# Designing a nanobody against a dirigent protein from Parmeliaceae

The surface our binder covers is made largely of loops, where long, positively charged arginine side chains lie among prolines, threonines and glycines. It belongs to a dirigent protein from Parmeliaceae, and the sequence here may represent a single domain. The binder is a nanobody of 121 residues, whose three variable loops, CDR1 to CDR3, sit on a conserved framework.

Target sequence: MYPHLVLVLATLLWLPFHPLTTTALAVARHGPIATASNQTQGKSNLKLTPSAGFPNKTLAPSRNFISYHVPHSPTTLQFHSFGSSIPVDELLQTVALAVGVIFKYISKGEGRTPIATGVFVFTHEFLNHDAIEIIVGDFREIGRPMTYHALFDVVRGVGEFMIMPGRKTQEVEFEAEIQGLGYVGTGHVDYKPAEVSTS

Starting nanobody: QVQLVESGGGLVQAGGSLRLSCAASGFTNNDYDTWWYRQAPGKEREWVAAIIGYNGSTWYADSVKGRFTISRDNAKNTVYLQMNSLKPEDTAVYYCNVEDYIDDQPRPYYWGQGTQVTVSA

This is the structural model for those sequences.
Amino acid sequence: MYPHLVLVLATLLWLPFHPLTTTALAVARHGPIATASNQTQGKSNLKLTPSAGFPNKTLAPSRNFISYHVPHSPTTLQFHSFGSSIPVDELLQTVALAVGVIFKYISKGEGRTPIATGVFVFTHEFLNHDAIEIIVGDFREIGRPMTYHALFDVVRGVGEFMIMPGRKTQEVEFEAEIQGLGYVGTGHVDYKPAEVSTS
Amino acid sequence: QVQLVESGGGLVQAGGSLRLSCAASGFTNNDYDTWWYRQAPGKEREWVAAIIGYNGSTWYADSVKGRFTISRDNAKNTVYLQMNSLKPEDTAVYYCNVEDYIDDQPRPYYWGQGTQVTVSA
């Protein structure tokens, strides 16, 4: 049982200012799929994508890095390339939903197994048509595949970092390191405010 | 004090087979995961295969699927990597890594010394 998951989810569920929105955003061949124009209650979209085409890159040496050790794990996140601000309630709701989806794999006993496809893509579109996407890909070509336990630690760690005192919720890139293994993956959080979406 | 010893490497012609072994000692139970890696000269280390101790599931890198098979003999605390249809591109030092768990936390700290596999054209 992950006691910190219960605390994180309870904290995130007390931010009710943004209704969930609906979209079916599947990332295939690095392109978005047109979203439905229906304004029903918000929806989340999970896609497990093959790692082909996911960037297998190292950290840029000149970038400003912020290290965050994810509590109760061997995982450290190296945050860099900070971008646009994200509404805090939308980010936290998206993280909570993504963590919940990952936990379903863990609860089925798959926590120690590789992410089958190598790339986790989670997108949530809000009723106002804002969208947030969380992407995490493993370095299976030069490292090893990320397990669902490691993915859980990475995604919750992103959320926990963003709510630390003095932090802003914003677009970001990161790498994941595991003690004893080195870098195991990379990811980013992207924000697509409604005016960026065309209808 | 966990110790890992790889063995079974050698020289083989393309199309041949080898079986590597990773013998583990110092573990008190069979609830550990074994990962095989390889590193060719001048290249980064890469993952090859894994076997998950508690459920026996097996996983393979795309470059070796269908040619390599990982298995475990719990009585001998030994994991095997059967390598068939070997190619010159498989030439590397092969390492095993063992990940045990304490309080549901992975501990991927145990590495063998490696065994050389050379595949001639």

Residues are numbered sequentially along each chain, with no antibody scheme. All structures, and all judgments of whether binding rises, falls or holds, are computed rather than measured.

In the starting model, the nanobody's Asp31 and Asp33 form salt bridges with target Arg112, and its Glu99 forms one with target Arg144. Several aromatic side chains lie against the surrounding loops. Each trial alters the working design, the best so far, and is compared with it.

## Trial 1: Trp59Ile

Trp59, in CDR2, rests against Thr113, Pro114 and Ala116 of the target. Predicted binding under Trp59Ile is greatly impaired, and the variant cannot be placed on the target with confidence. Isoleucine is hydrophobic too, but small and branched. Tryptophan offers a broad, flat face that suits a proline ring, so shape probably matters here as well as hydrophobicity. We keep Trp59.

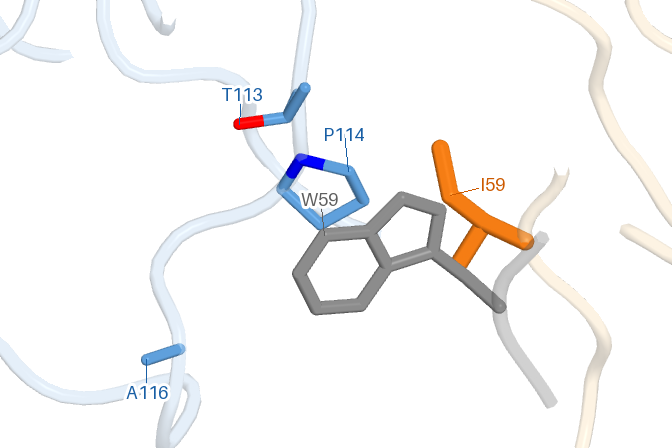
Trp59Ile beside target Thr113, Pro114 and Ala116, with the old side chain gray, the new one orange and target residues blue. Only one of the repeated predictions is pictured each time, with dashes for its possible hydrogen bonds; only those that persist from model to model count as bonds in the text.

## Trial 2: Trp35Tyr/Trp59Val

Trp35, in CDR1, contacts target Pro114, Arg144, Pro145 and Thr147, bridging two loop segments. Trp59 lies along the target's Thr113, Pro114 and Ala116. The computed verdict on Trp35Tyr/Trp59Val is sharply reduced binding, with no reliable arrangement of the complex. Both side chains shrink, which plausibly leaves the prolines poorly covered, but we cannot divide the loss between them. Neither change is kept.

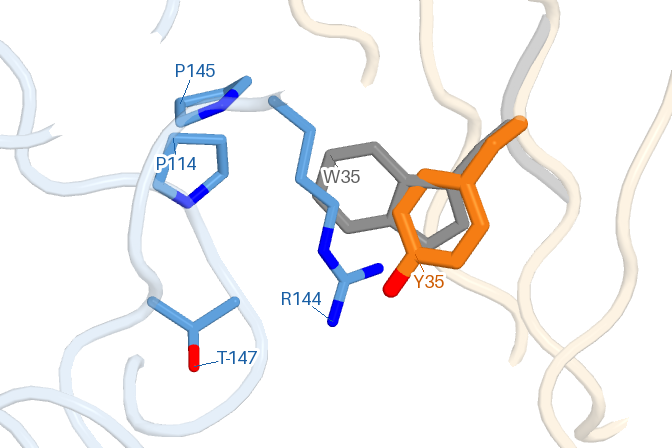
Trp35Tyr near target Pro114, Arg144, Pro145 and Thr147, with the variant laid onto the earlier design's pose.

## Trial 3: Tyr101Ala

Tyr101, in CDR3, leans against target Arg112. For Tyr101Ala, predicted binding is much lower, and the nanobody's position becomes uncertain. An aromatic ring can shelter an arginine's hydrocarbon stem and interact favorably with its charge, while alanine's methyl group does little of either. The aspartates alone seem insufficient to hold Arg112, and Tyr101 stays.

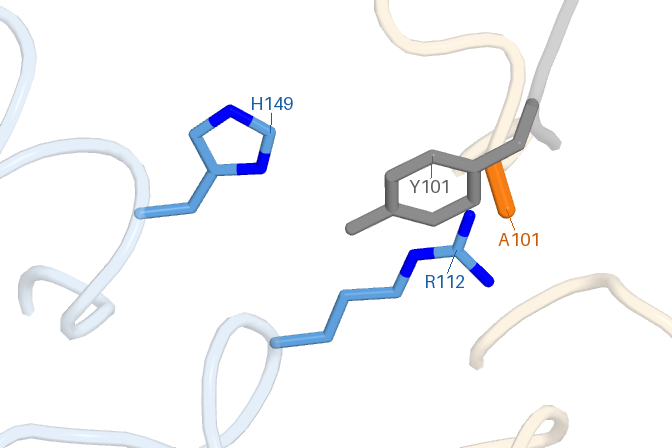
Tyr101Ala with target Arg112 and His149.

## Trial 4: Tyr32Arg/Tyr54Gln

Tyr32, in CDR1, only grazes target Arg112. Tyr54, in CDR2, touches target Gly109 and Arg112 and hydrogen-bonds to the Gly109 backbone. Binding under Tyr32Arg/Tyr54Gln is predicted to be roughly preserved.

The nanobody's Arg32 remains marginal, and Gln54 makes no lasting contact. Tyr54's interactions therefore look dispensable, although the two changes could be offsetting each other. The working design stays as it is.

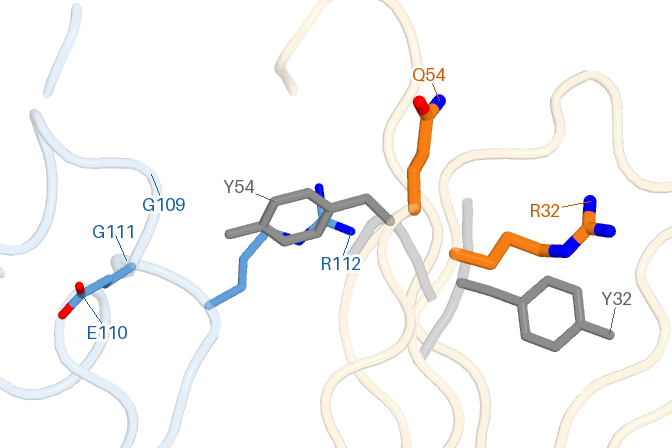
Tyr54Gln and Tyr32Arg beside target Gly109, Glu110, Gly111 and Arg112.

## Trial 5: Asp33Trp/Trp59Gly

Asp33, in CDR1, forms a salt bridge with target Arg112, while Trp59 covers target Thr113, Pro114 and Ala116. The verdict on Asp33Trp/Trp59Gly is a large fall in predicted binding, and no trustworthy pose emerges. One change swaps a complementary charge for bulk, and the other removes a side chain altogether. Since Trp59Ile is already damaging by itself, we learn little about position 33. Both changes are dropped.

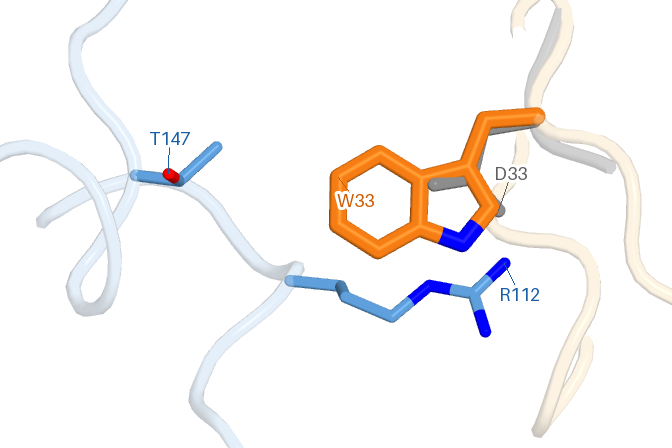
Asp33Trp near target Arg112 and Thr147, with the variant laid onto the earlier design's pose.

## Trial 6: Gly53Glu/Tyr109Leu

Gly53, in CDR2, sits at the fringe of target Arg112. The nanobody's Tyr109, in CDR3, lies against target Gln179 and Gly180. For Gly53Glu/Tyr109Leu, predicted binding is higher.

Leu109 now meets target Gly180 and Leu181, and nonpolar contact between the leucines may help. Glu53 adds negative charge near Arg112, but its contact stays slight and no salt bridge appears. Meanwhile, framework Trp47 loses its backbone hydrogen bond to target Gly143. We cannot credit either change alone, and both enter the working design.

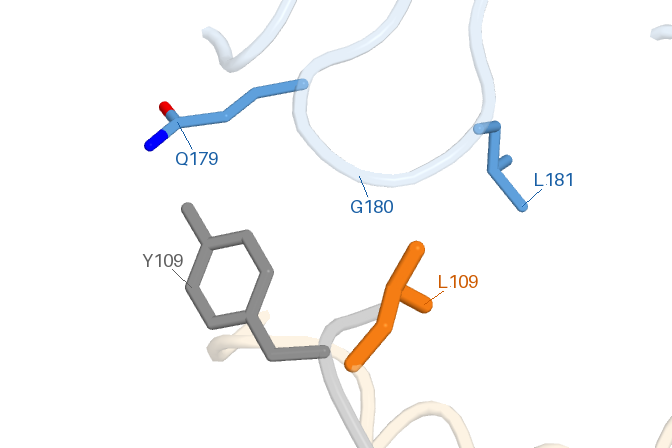
Tyr109Leu beside target Gln179, Gly180 and Leu181.

## Trial 7: Trp35Phe

In the working design, Trp35 sits against target Arg144, Pro145 and Thr147. Modelled binding under Trp35Phe is severely impaired, and the complex has no dependable geometry. Phenylalanine is still aromatic, but it lacks tryptophan's second ring and its NH group. The likeliest reading is that this patch needs the full reach of the larger side chain. Trp35 is retained.

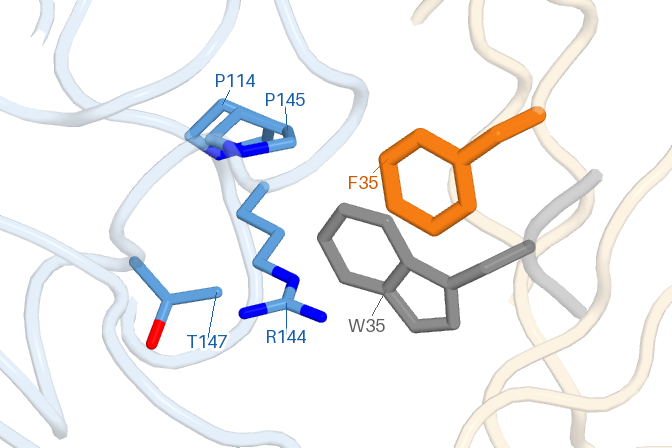
Trp35Phe with target Pro114, Arg144, Pro145 and Thr147.

## Trial 8: Ser57Asn

Ser57, in CDR2, just brushes target Thr113. The computed verdict on Ser57Asn is greatly reduced binding. Asn57 has no consistent contact with the target, but losing so faint a touch does not explain so large an effect. The shape of CDR2 may be involved. We keep the serine.

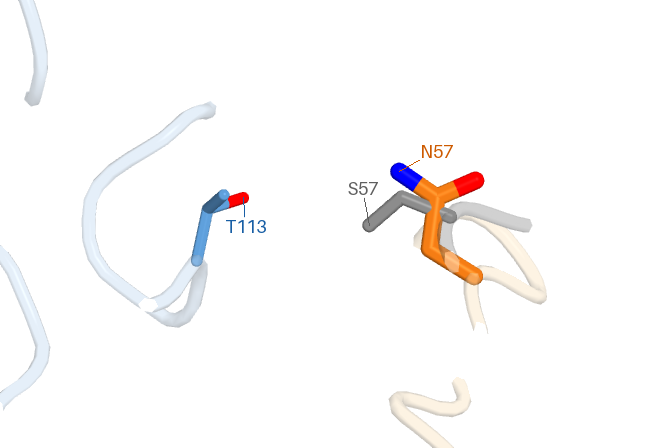
Ser57Asn next to target Thr113.

## Trial 9: Trp35Leu

We return to Trp35 and its contacts with target Arg144, Pro145 and Thr147. For Trp35Leu, expected binding is far lower, with no convincing placement on the target. Leucine supplies nonpolar surface but has neither the size nor the flat face of tryptophan. Taken with the phenylalanine result, this suggests that a smaller hydrophobic residue cannot fill the site. The change is discarded.

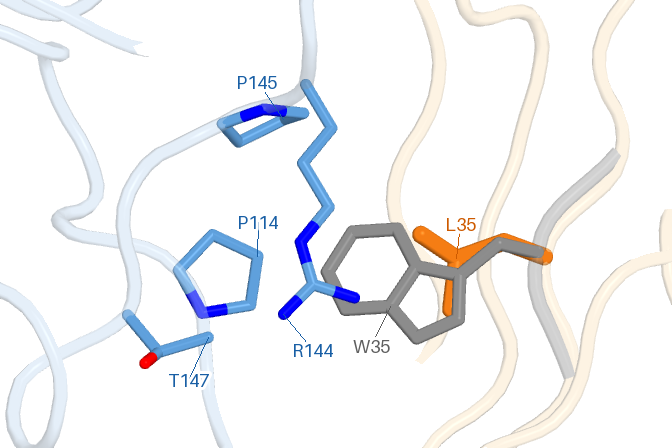
Trp35Leu near target Pro114, Arg144, Pro145 and Thr147, with the variant laid onto the earlier design's pose.

## Trial 10: Tyr32Phe/Asp33Trp

These CDR1 neighbors both meet target Arg112, Tyr32 lightly and Asp33 through a salt bridge. Predicted binding under Tyr32Phe/Asp33Trp is heavily impaired, and the pose is unresolved. Tyr32Phe removes only a hydroxyl, at a position that accepted arginine in trial 4. Suspicion therefore falls on Asp33Trp, which removes a charge and may crowd the site, though this pair does not isolate it. Neither change goes forward.

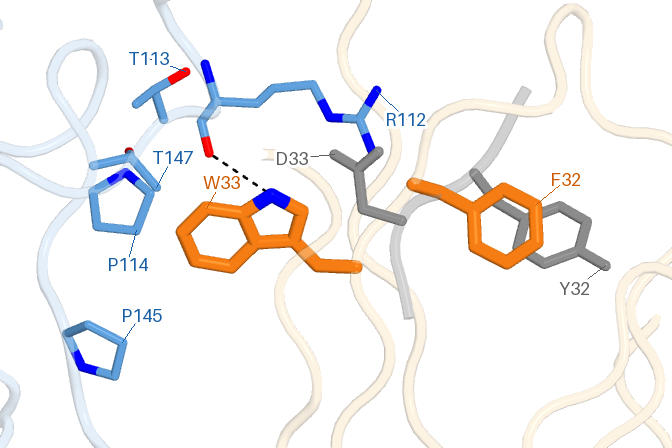
Asp33Trp and Tyr32Phe with target Arg112, Thr113, Pro114, Pro145 and Thr147.

## Trial 11: Asp33Trp/Leu109Tyr

Asp33 pairs with target Arg112, and Leu109, here returned to its original tyrosine, touches target Gly180 and Leu181. The verdict on Asp33Trp/Leu109Tyr is much weaker predicted binding, without a credible pose.

Tyr109 is compatible with a defined interface in the starting design, whereas every variant carrying Trp33 lacks one. That points toward a need for the small, acidic aspartate, although Asp33Trp is never tested alone. The working design is unchanged.

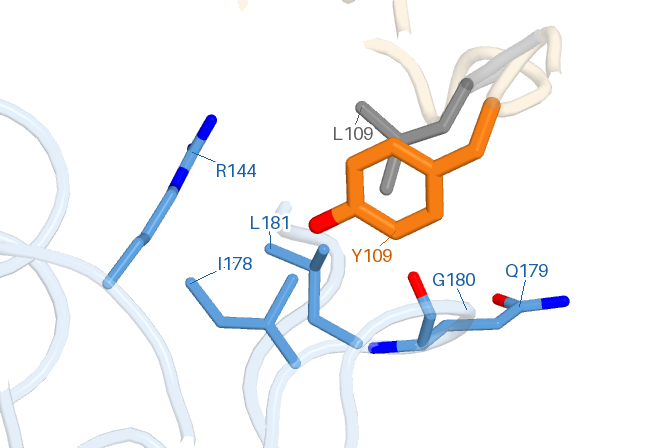
Leu109Tyr near target Arg144, Ile178, Gln179, Gly180 and Leu181, with the variant laid onto the earlier design's pose.

## Trial 12: Asn55Tyr

Asn55, in CDR2, makes glancing contact with target Gly109 and Thr113. For Asn55Tyr, computed binding is much lower, and the nanobody finds no well-defined position. The old contacts are too slight to account for this. Tyrosine may be too bulky beside the target loop, or CDR2 may rely on a backbone turn that asparagine adopts more readily. Asn55 stays.

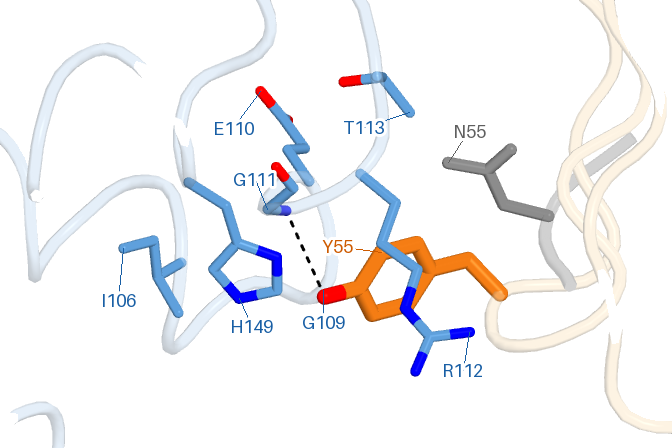
Asn55Tyr among target Ile106, Gly109, Glu110, Gly111, Arg112, Thr113 and His149.

## Trial 13: Asp100Leu

Asp100, in CDR3, has no persistent contact with the target. Predicted binding under Asp100Leu is improved. Leu100 makes no steady contact either, so the interface offers no direct explanation. Position 100 lies between the nanobody's Glu99 and Tyr101, which each engage a target arginine, and leucine might help the loop present them. The change joins the working design.

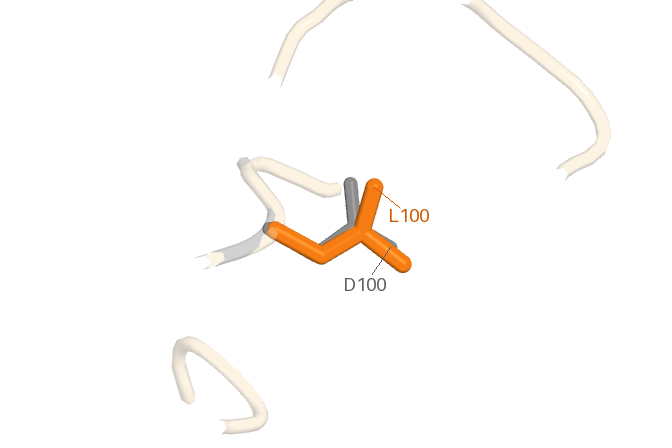
Asp100Leu, with the old binder laid onto the new pose and no target residue close enough to be drawn.

## Trial 14: Ile52Trp

Ile52, in CDR2, nestles against target Arg112 and Pro114. The computed verdict on Ile52Trp is strongly reduced binding, and the complex cannot be modelled with confidence. Although tryptophan suits positions 35 and 59, here it probably overfills a space that isoleucine already occupies well. We keep Ile52.

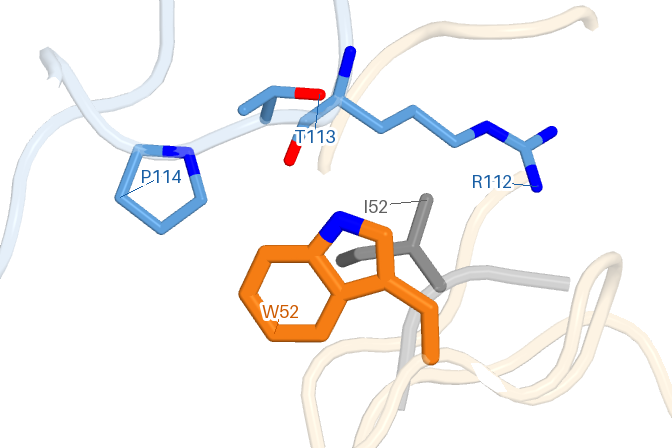
Ile52Trp beside target Arg112, Thr113 and Pro114.

## Trial 15: Tyr54Gly/Arg107Gly

Tyr54 touches target Gly109 and Arg112 and now hydrogen-bonds to the backbones of target Gly109 and Glu110. Arg107, in CDR3, forms a salt bridge with target Asp153. For Tyr54Gly/Arg107Gly, predicted binding is higher.

Gly54 only skims Arg112, Gly107 has no stable contact, and the nanobody shifts on the target. In the new pose, its Asn55 hydrogen-bonds to target Thr113, while Tyr101 and Pro106 settle against target His149. Removing two long side chains, or making the loops more flexible, may allow a better overall fit. The dispensability of Tyr54 agrees with trial 4, but the gain belongs to the pair. Both changes are kept.

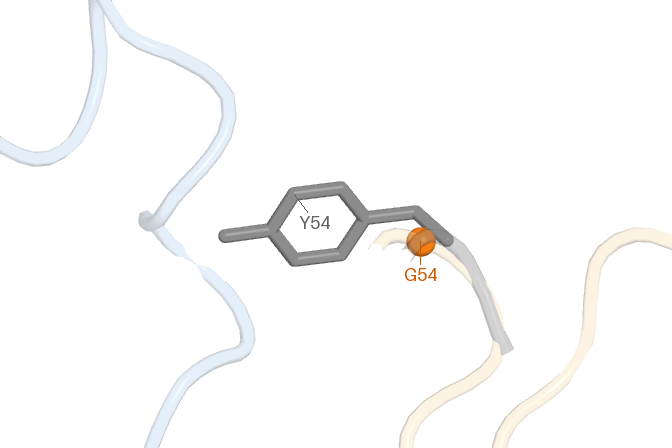
Tyr54Gly, with the old binder laid onto the new pose and no target residue close enough to be drawn.

## The resulting design

The best design overall carries Gly53Glu/Tyr54Gly/Asp100Leu/Arg107Gly/Tyr109Leu. Its predicted binding is far better than that of the start, and its interface is modelled with confidence.

Final nanobody: QVQLVESGGGLVQAGGSLRLSCAASGFTNNDYDTWWYRQAPGKEREWVAAIIEGNGSTWYADSVKGRFTISRDNAKNTVYLQMNSLKPEDTAVYYCNVELYIDDQPGPLYWGQGTQVTVSA

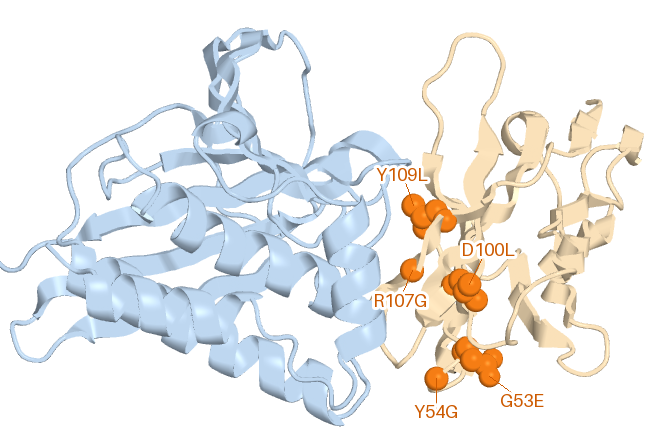
The whole final complex, with the target pale blue, the binder pale orange and the side chains that differ from the start shown as orange spheres.

## What this target wants from a binder

The predictions favor acidic partners for the target's arginines, backed by close nonpolar contact. Target Arg112 pairs with the nanobody's Asp31 and Asp33, and is flanked by compact Ile52 and aromatic Tyr101. Target Arg144 pairs with Glu99. Among these acids, only Asp33 is probed, so the case for the others rests on the modelled structure.

The proline-bearing loops favor broad aromatic faces: Trp35 against target Arg144, Pro145 and Thr147, and Trp59 against target Pro114 and Ala116. Framework Trp47, untested here, adds contact with target Arg140, Arg144 and Pro145, and a backbone hydrogen bond to target Glu141.

Farther out, CDR3 meets target His149 through Tyr101, Pro106 and a backbone hydrogen bond from Asp104. Nonpolar Leu109 lies against target Gly180 and Leu181, whose backbones hydrogen-bond to framework Trp111 and Arg45, respectively. The predictions also favor leucine at binder position 100, glutamate at 53 alongside Leu109, and glycines at 54 and 107 together.

They argue against shrinking the nanobody's Trp35, Trp59 or Tyr101, against enlarging Ile52, Asn55 or Ser57, and probably against trading Asp33 for a bulky neutral residue.